An arginine stands on one strand of a RimI-like enzyme from Xenorhabdus, annotated as a ribosomal protein S18 acetylase. The surrounding surface mixes hydrophobic side chains with polar loops, and it is the target of a 67-residue helical minibinder. All structures and binding outcomes here come from computer prediction, and none is measured at the bench.

Target sequence: MGFSPLIRVLSANDVAEYQQLRFEALRSDPDAFGLTYEEEHTKSEQEFITILTDSLVLGAYLNNELVGMIRFQRGTEYKNLHKGTIWGFYVKPDCRGLKIGEKLIEKLVVLLEGNVKQVSLAVIEENVSAINLYKKFGFEIYGTEPMPLKNDSTYVNMVLMYLIM

Starting binder: SDYAFILEILLREAREEPSEEALEALEDYVREFAKRITSSGSSPEEFRIYQEVKEEREEVKEEIRRR

This is the structural model for those sequences.
Amino acid sequence: MGFSPLIRVLSANDVAEYQQLRFEALRSDPDAFGLTYEEEHTKSEQEFITILTDSLVLGAYLNNELVGMIRFQRGTEYKNLHKGTIWGFYVKPDCRGLKIGEKLIEKLVVLLEGNVKQVSLAVIEENVSAINLYKKFGFEIYGTEPMPLKNDSTYVNMVLMYLIM
Amino acid sequence: SDYAFILEILLREAREEPSEEALEALEDYVREFAKRITSSGSSPEEFRIYQEVKEEREEVKEEIRRR
Repeated sequence: MGFSPLIRVLSANDVAEYQQLRFEALRSDPDAFGLTYEEEHTKSEQEFITILTDSLVLGAYLNNELVGMIRFQRGTEYKNLHKGTIWGFYVKPDCRGLKIGEKLIEKLVVLLEGNVKQVSLAVIEENVSAINLYKKFGFEIYGTEPMPLKNDSTYVNMVLMYLIM
Repeated sequence: SDYAFILEILLREAREEPSEEALEALEDYVREFAKRITSSGSSPEEFRIYQEVKEEREEVKEEIRRR
């Protein structure tokens, strides 16, 4: 047993757990995501199945419970098939400090090596821990998008990062 | 669609780190791709990759049985 998580690719059969974790993430860390719970929970189960079948989603399991996730979406046009974007990185608060997020990113990078050349992401400027975690894996900052999101009554910037593989 | 891309990643994962979990994920995606071929068709390249993955998963099953 121990505290070593199982990291694996999620499929359509995992949709119920994926939906639940996705909804938890939006309620727990609303400032970290571009969509609100209100926008997301009205999507059909089929829409989530499509996410799981049309993009690469990793889940982290601890004691058979899904406790973390990360999504990679590849470019869809001939000229951008070599690259993609990370979305929806989340680890349950109770499981933070167990390096689950580190293991998710590590596994994703391993799976993408040899299959894509560039990975990009945007992360809220205030999320220094996520920025530092991505830097650990070789991601570099290439810019800041000013005011892409309004959180409550304030605007926040996003740090733009990339990895060349 | 990215079914073929994901299938190739899943096949590689299952060959390099064989496990029941890796095989189950691969089998799930093969079933989903088969449904899509039946309903919407596929490109010749996508269909070729699908056929290769189906054949190679049998080797993965044998590797797991040997463990």

Every edit is in the binder. Each mutant is built on and compared with the parent, the best design so far, which at first is the starting binder.

D2N changes the binder's opening loop, where the aspartate lies against that arginine, target R74, and forms a salt bridge with it. The edit is predicted to be roughly affinity-neutral, and the parent stays. The asparagine hydrogen-bonds to R74 and to the backbone of target D54, which may compensate for the lost charge pair.

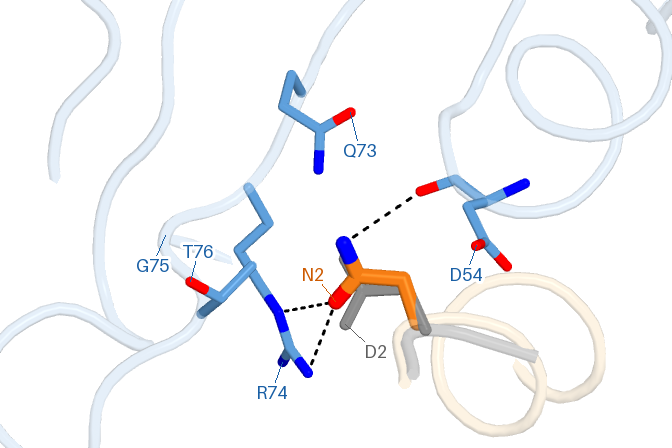
D2N near target D54 and R74, with the old side chain in gray, the new one in orange and target residues in blue. The close-ups each come from a single predicted structure, whose polar contacts are dashed; some don't hold up in repeat predictions, and the text doesn't count them.

F5V+E13K+A25R involves both binder helices. On the first, F5 rests against target F72, R74, N115 and V116, while E13 pairs with target K107 and touches L111. On the second, A25 grazes target V9. The mutant's predicted hold is far weaker, and the model cannot place it with confidence. Shrinking the aromatic ring, facing a lysine with another lysine and crowding position 25 are all plausible causes.

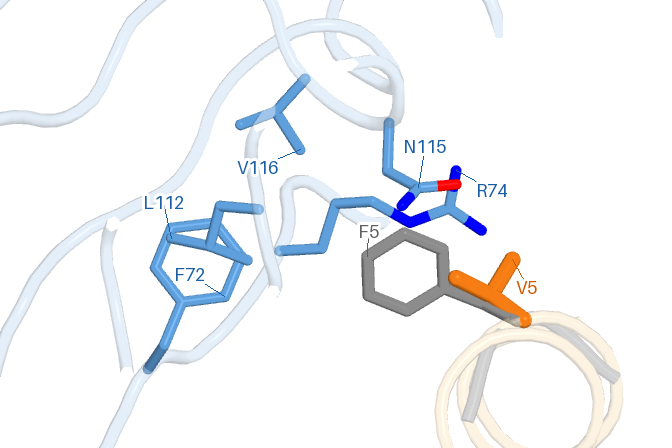
F5V near target F72, R74 and V116, with the mutant laid onto the parent's pose.

F5Y+I9E+A25S alters F5 and A25 again, along with I9, which leans on target L111. It is expected to lower affinity sharply, and no reliable bound structure emerges. A carboxylate is a poor partner for leucine, so I9E is a suspect, but the three edits cannot be judged separately.

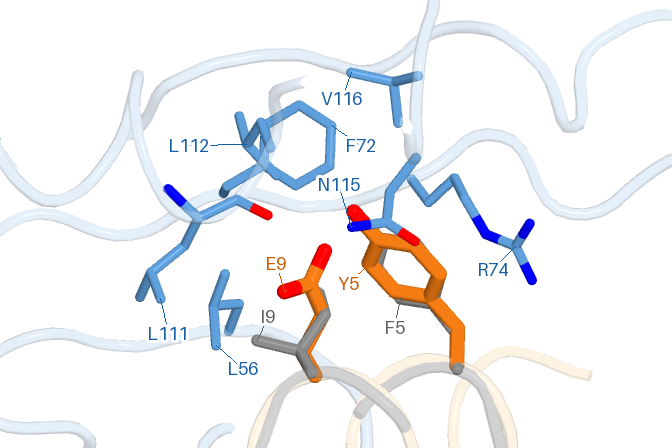
F5Y and I9E near target F72, L111 and V116, laid onto the parent's pose.

Y29H replaces a second-helix tyrosine that lies against target S11 and T53 and hydrogen-bonds to the backbone of target L10 and L52. Grafting it onto the parent greatly improves the predicted grip, and this mutant becomes the parent. Histidine keeps the S11, T53 and L52 contacts, while binder F5 loses target F72 and binder I6 loses target D54. The contacts alone do not explain the gain, though a smaller polar ring may fit more comfortably between these stretches of the target.

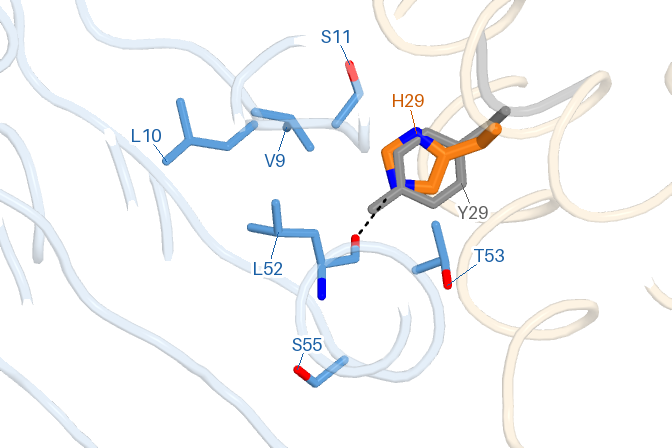
Y29H among target L10, S11, L52 and T53.

H29Q exchanges that histidine, with its S11, T53 and L52 contacts, for a flexible amide. The model rates this as an affinity-reducing change, so histidine stays. Glutamine engages only target T53. The binder's N-terminus gains contacts with target D54, but binder R36 loses its salt bridge to that residue. Hydrogen-bonding ability alone seems insufficient at position 29, and a compact ring probably matters too.

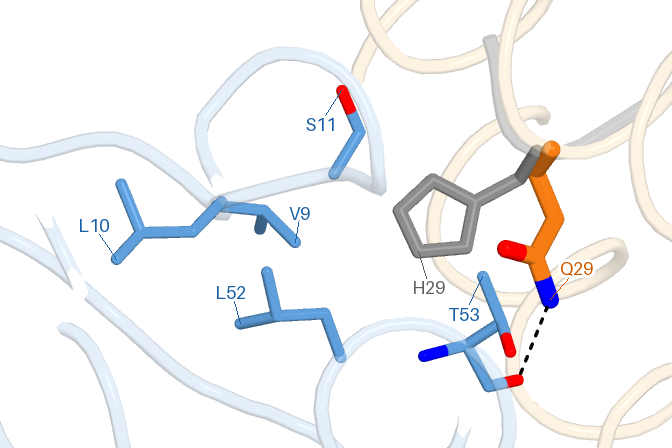
H29Q near target S11, L52 and T53.

L10E changes a first-helix leucine that sits against target V9. The binder's computed hold is much weaker, and its placement becomes uncertain. The likely reason is that a charge pressed against valine gives up water without gaining a partner.

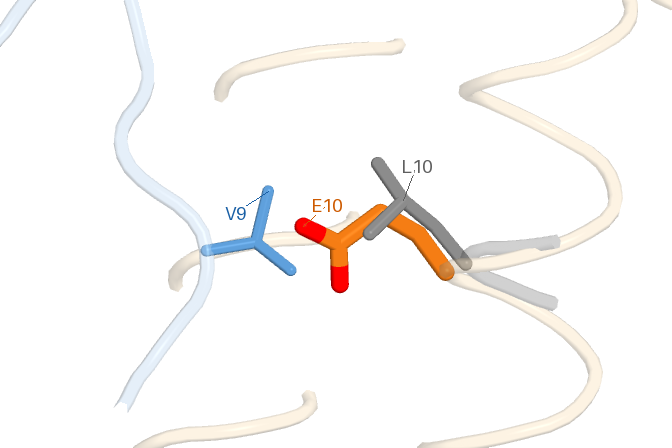
L10E beside target V9.

S1A+D2L+E21N alters S1, which brushes target D54, the D2 salt bridge to target R74, and E21, which lies along target L6 and R8. The combination is expected to lower affinity and is set aside. A1 makes a backbone hydrogen bond to R74, L2 shifts to target T76, and N21 keeps only R8. Unlike asparagine, leucine offers R74 no polar side chain, which may contribute to the loss.

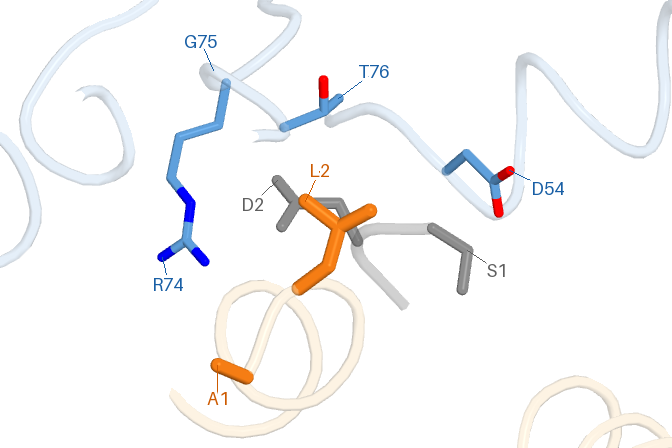
S1A and D2L near target D54, R74 and T76.

R12K edits a first-helix arginine that, in this parent, only skims target E113, G114 and N115. It leaves the predicted grip about the same and is not kept. Lysine skims E113 and N115 in turn, as might be expected when one long cation replaces another at a loose contact.

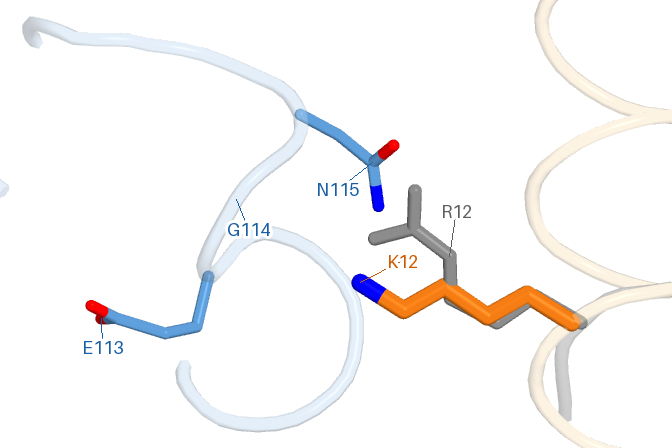
R12K beside target E113, G114 and N115.

F5D+E32D+R36L changes F5, now against target R74, N115 and V116, and two second-helix residues: E32, which touches target A12 and T53, and R36, which pairs with target D54. The predicted effect is strongly affinity-reducing, with no dependable docking. The mutant puts a charge in a partly hydrophobic spot, shortens position 32 and removes a salt bridge, and any of these could be responsible.

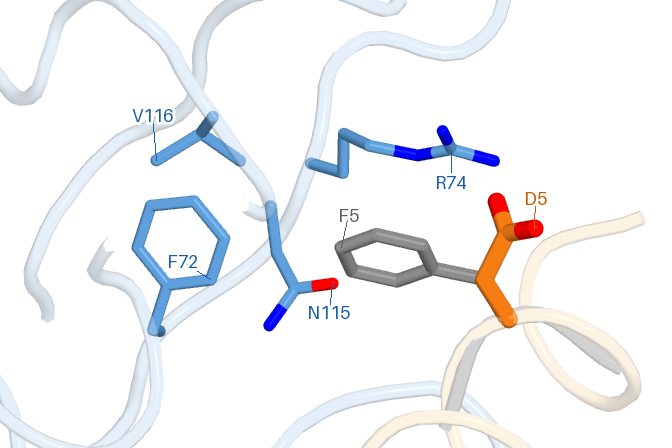
F5D near target R74, N115 and V116, laid onto the parent's pose.

F5V+E13G+E32S trims F5 and E32, with the contacts just described, and E13, the partner of target K107 and L111. The modelled hold is far weaker, and the binder again finds no convincing position. Much contact surface is removed, and glycine may also destabilize the helix. Every mutant that replaces F5 has fared badly, but each carries other edits too.

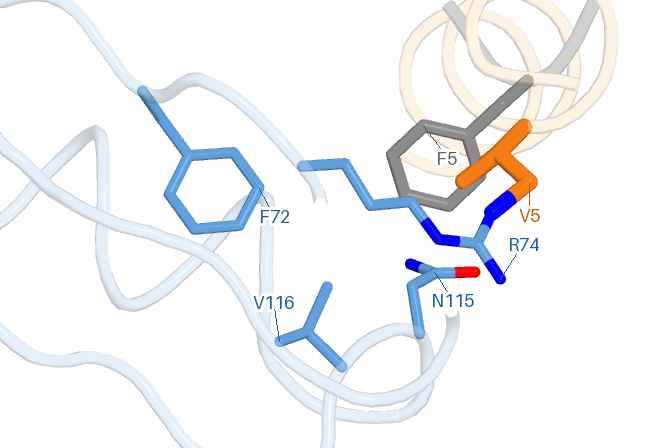
F5V near target F72, R74 and V116.

R31A shortens a second-helix arginine that just reaches target N13. It is expected to leave affinity essentially intact, and the parent stands. Alanine makes no lasting contact, which suggests that the arginine contributes little.

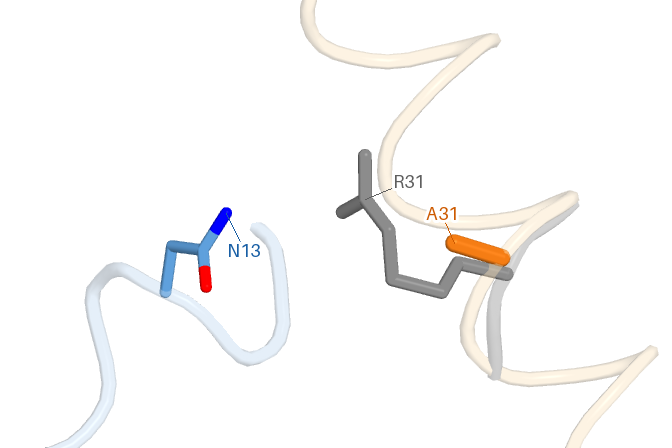
R31A near target N13.

Y3Q+I6V+L10T runs along the first helix, where Y3 brushes target T53 and D54, I6 rests on target S55 and L56, and L10 meets target V9. Grafting these onto the parent improves its predicted grip, and all three are carried forward. Q3 contacts T53 and D54 and hydrogen-bonds to T53, V6 sits on D54 and S55, and T10 keeps V9. Binder F5 trades target N115 for F72, and binder R12 gains hydrogen bonds to the backbone of target V110 and L111. Binder H29 loses its bond to target L52, and binder R36 its salt bridge. Smaller side chains may let the helix settle differently, though no one edit can be credited. Position 10 evidently accepts an uncharged polar residue in this setting.

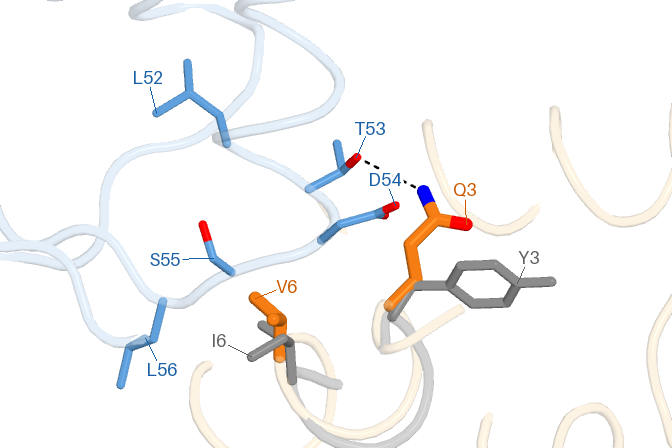
Y3Q and I6V near target T53, D54, S55 and L56.

E16L changes a first-helix glutamate with no steady target contact. It is predicted to be affinity-enhancing and joins the parent. Leucine lightly touches target V110 and L111, while hydrogen bonds from binder Q3 to target T53 and from binder R12 to target E113 disappear. A nonpolar side chain probably suits this hydrophobic edge better than a charge, although so light a contact is only a partial explanation.

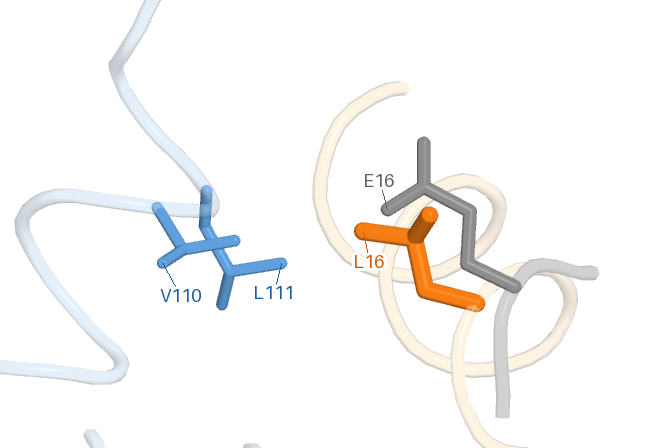
E16L beside target V110 and L111.

E21K+D28N+H29R alters the second helix. E21 touches target L6, D28 hydrogen-bonds to target S11 and N13 and the backbone of A12 and N13, and H29 lies against S11 while bonding to the backbone of target L10. The mutant's predicted hold is much weaker, and it is dropped. K21 still touches L6, but N28 retains only a bond to N13. R29 leaves S11 and bonds to the backbone of target L10, L52 and T53. Those added bonds do not rescue the mutant, perhaps because the network around D28 is largely gone.

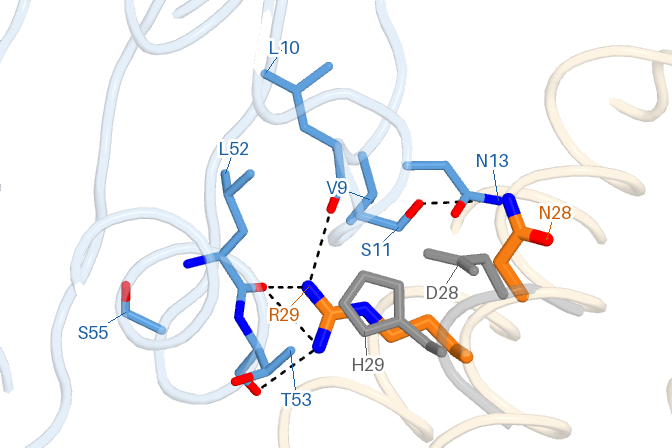
D28N and H29R near target L10, S11, N13 and T53.

A25F enlarges the alanine that sits just within reach of target R8, V9 and S11. This is expected to lower affinity substantially, so alanine stays. The ring meets R8, but binder V6, T10 and D28 lose their packing against target D54, V9 and S11, respectively. It probably acts as a wedge, so a lightly touching residue does not always mark room to fill.

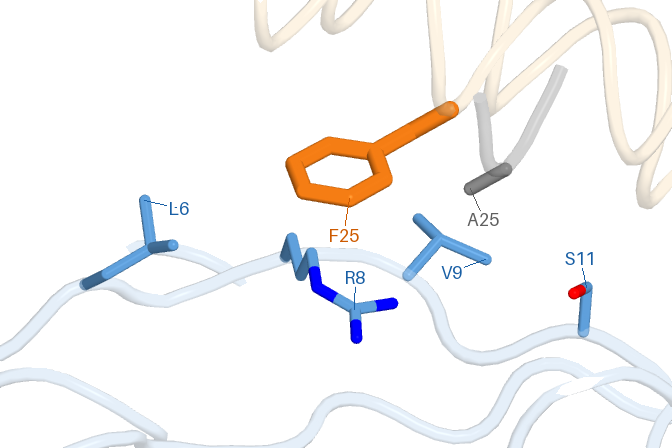
A25F among target R8, V9 and S11.

E21A removes the glutamate's reach to target L6. The computed grip is about unchanged, and the edit is not adopted. Alanine only grazes target L6 and R8, suggesting that this contact is dispensable.

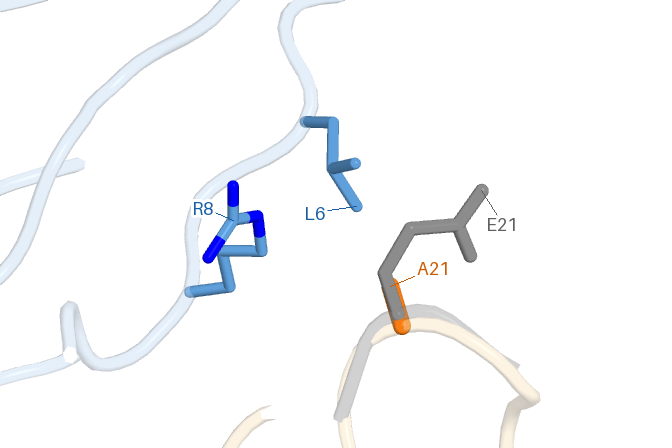
E21A near target L6 and R8.

R12K returns in a parent whose arginine now lies against target L111 and hydrogen-bonds to the backbone of V110 and L111. It is again predicted to be about affinity-neutral, and arginine stays. Lysine keeps those contacts and also bonds to the backbone of target E113. Either cation seems able to serve the carbonyls at the end of this target helix.

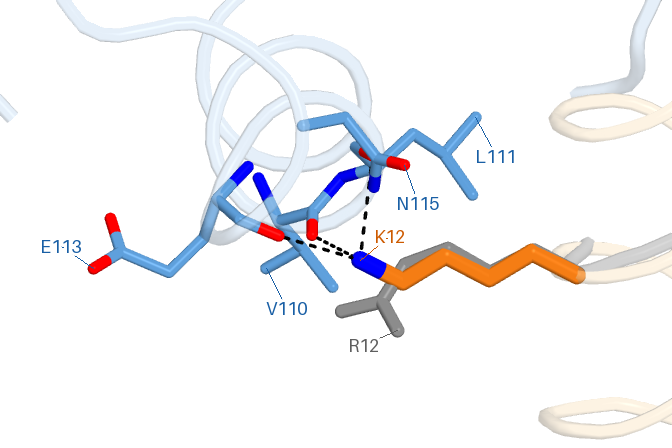
R12K near target V110, L111 and E113.

The best design overall carries Y3Q+I6V+L10T+E16L+Y29H. It is predicted to bind far better than the starting binder, and its modelled interface is confident.

Final binder: SDQAFVLEITLREARLEPSEEALEALEDHVREFAKRITSSGSSPEEFRIYQEVKEEREEVKEEIRRR

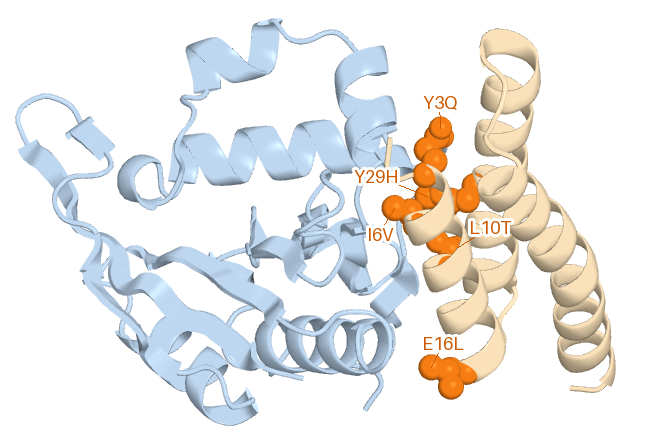
The final complex, with the target in pale blue, the binder in pale orange and the side chains that differ from the start as orange spheres.

Against this target, the predictions favor a first helix with a largely nonpolar face: F5 against target F72, R74 and V116, I9 against target L56, L111 and N115, and L16 near target V110 and L111. The smaller Q3, V6 and T10 are favored as a set. Around that face, aspartate or asparagine at position 2 suits target R74, arginine or lysine at 12 suits the target's backbone carbonyls, and E13 pairs with target K107. On the second helix, the predictions favor a small residue at 25, histidine at 29, and D28 and E32 beside the target loop from S11 to N13. The support for F5, I9, E13, D28 and E32 comes only from contacts and combined edits.

Positions 21 and 31 tolerate alanine. The clearest predicted liabilities are a negative charge at 10, a bulky ring at 25, and tyrosine or glutamine in place of histidine at 29.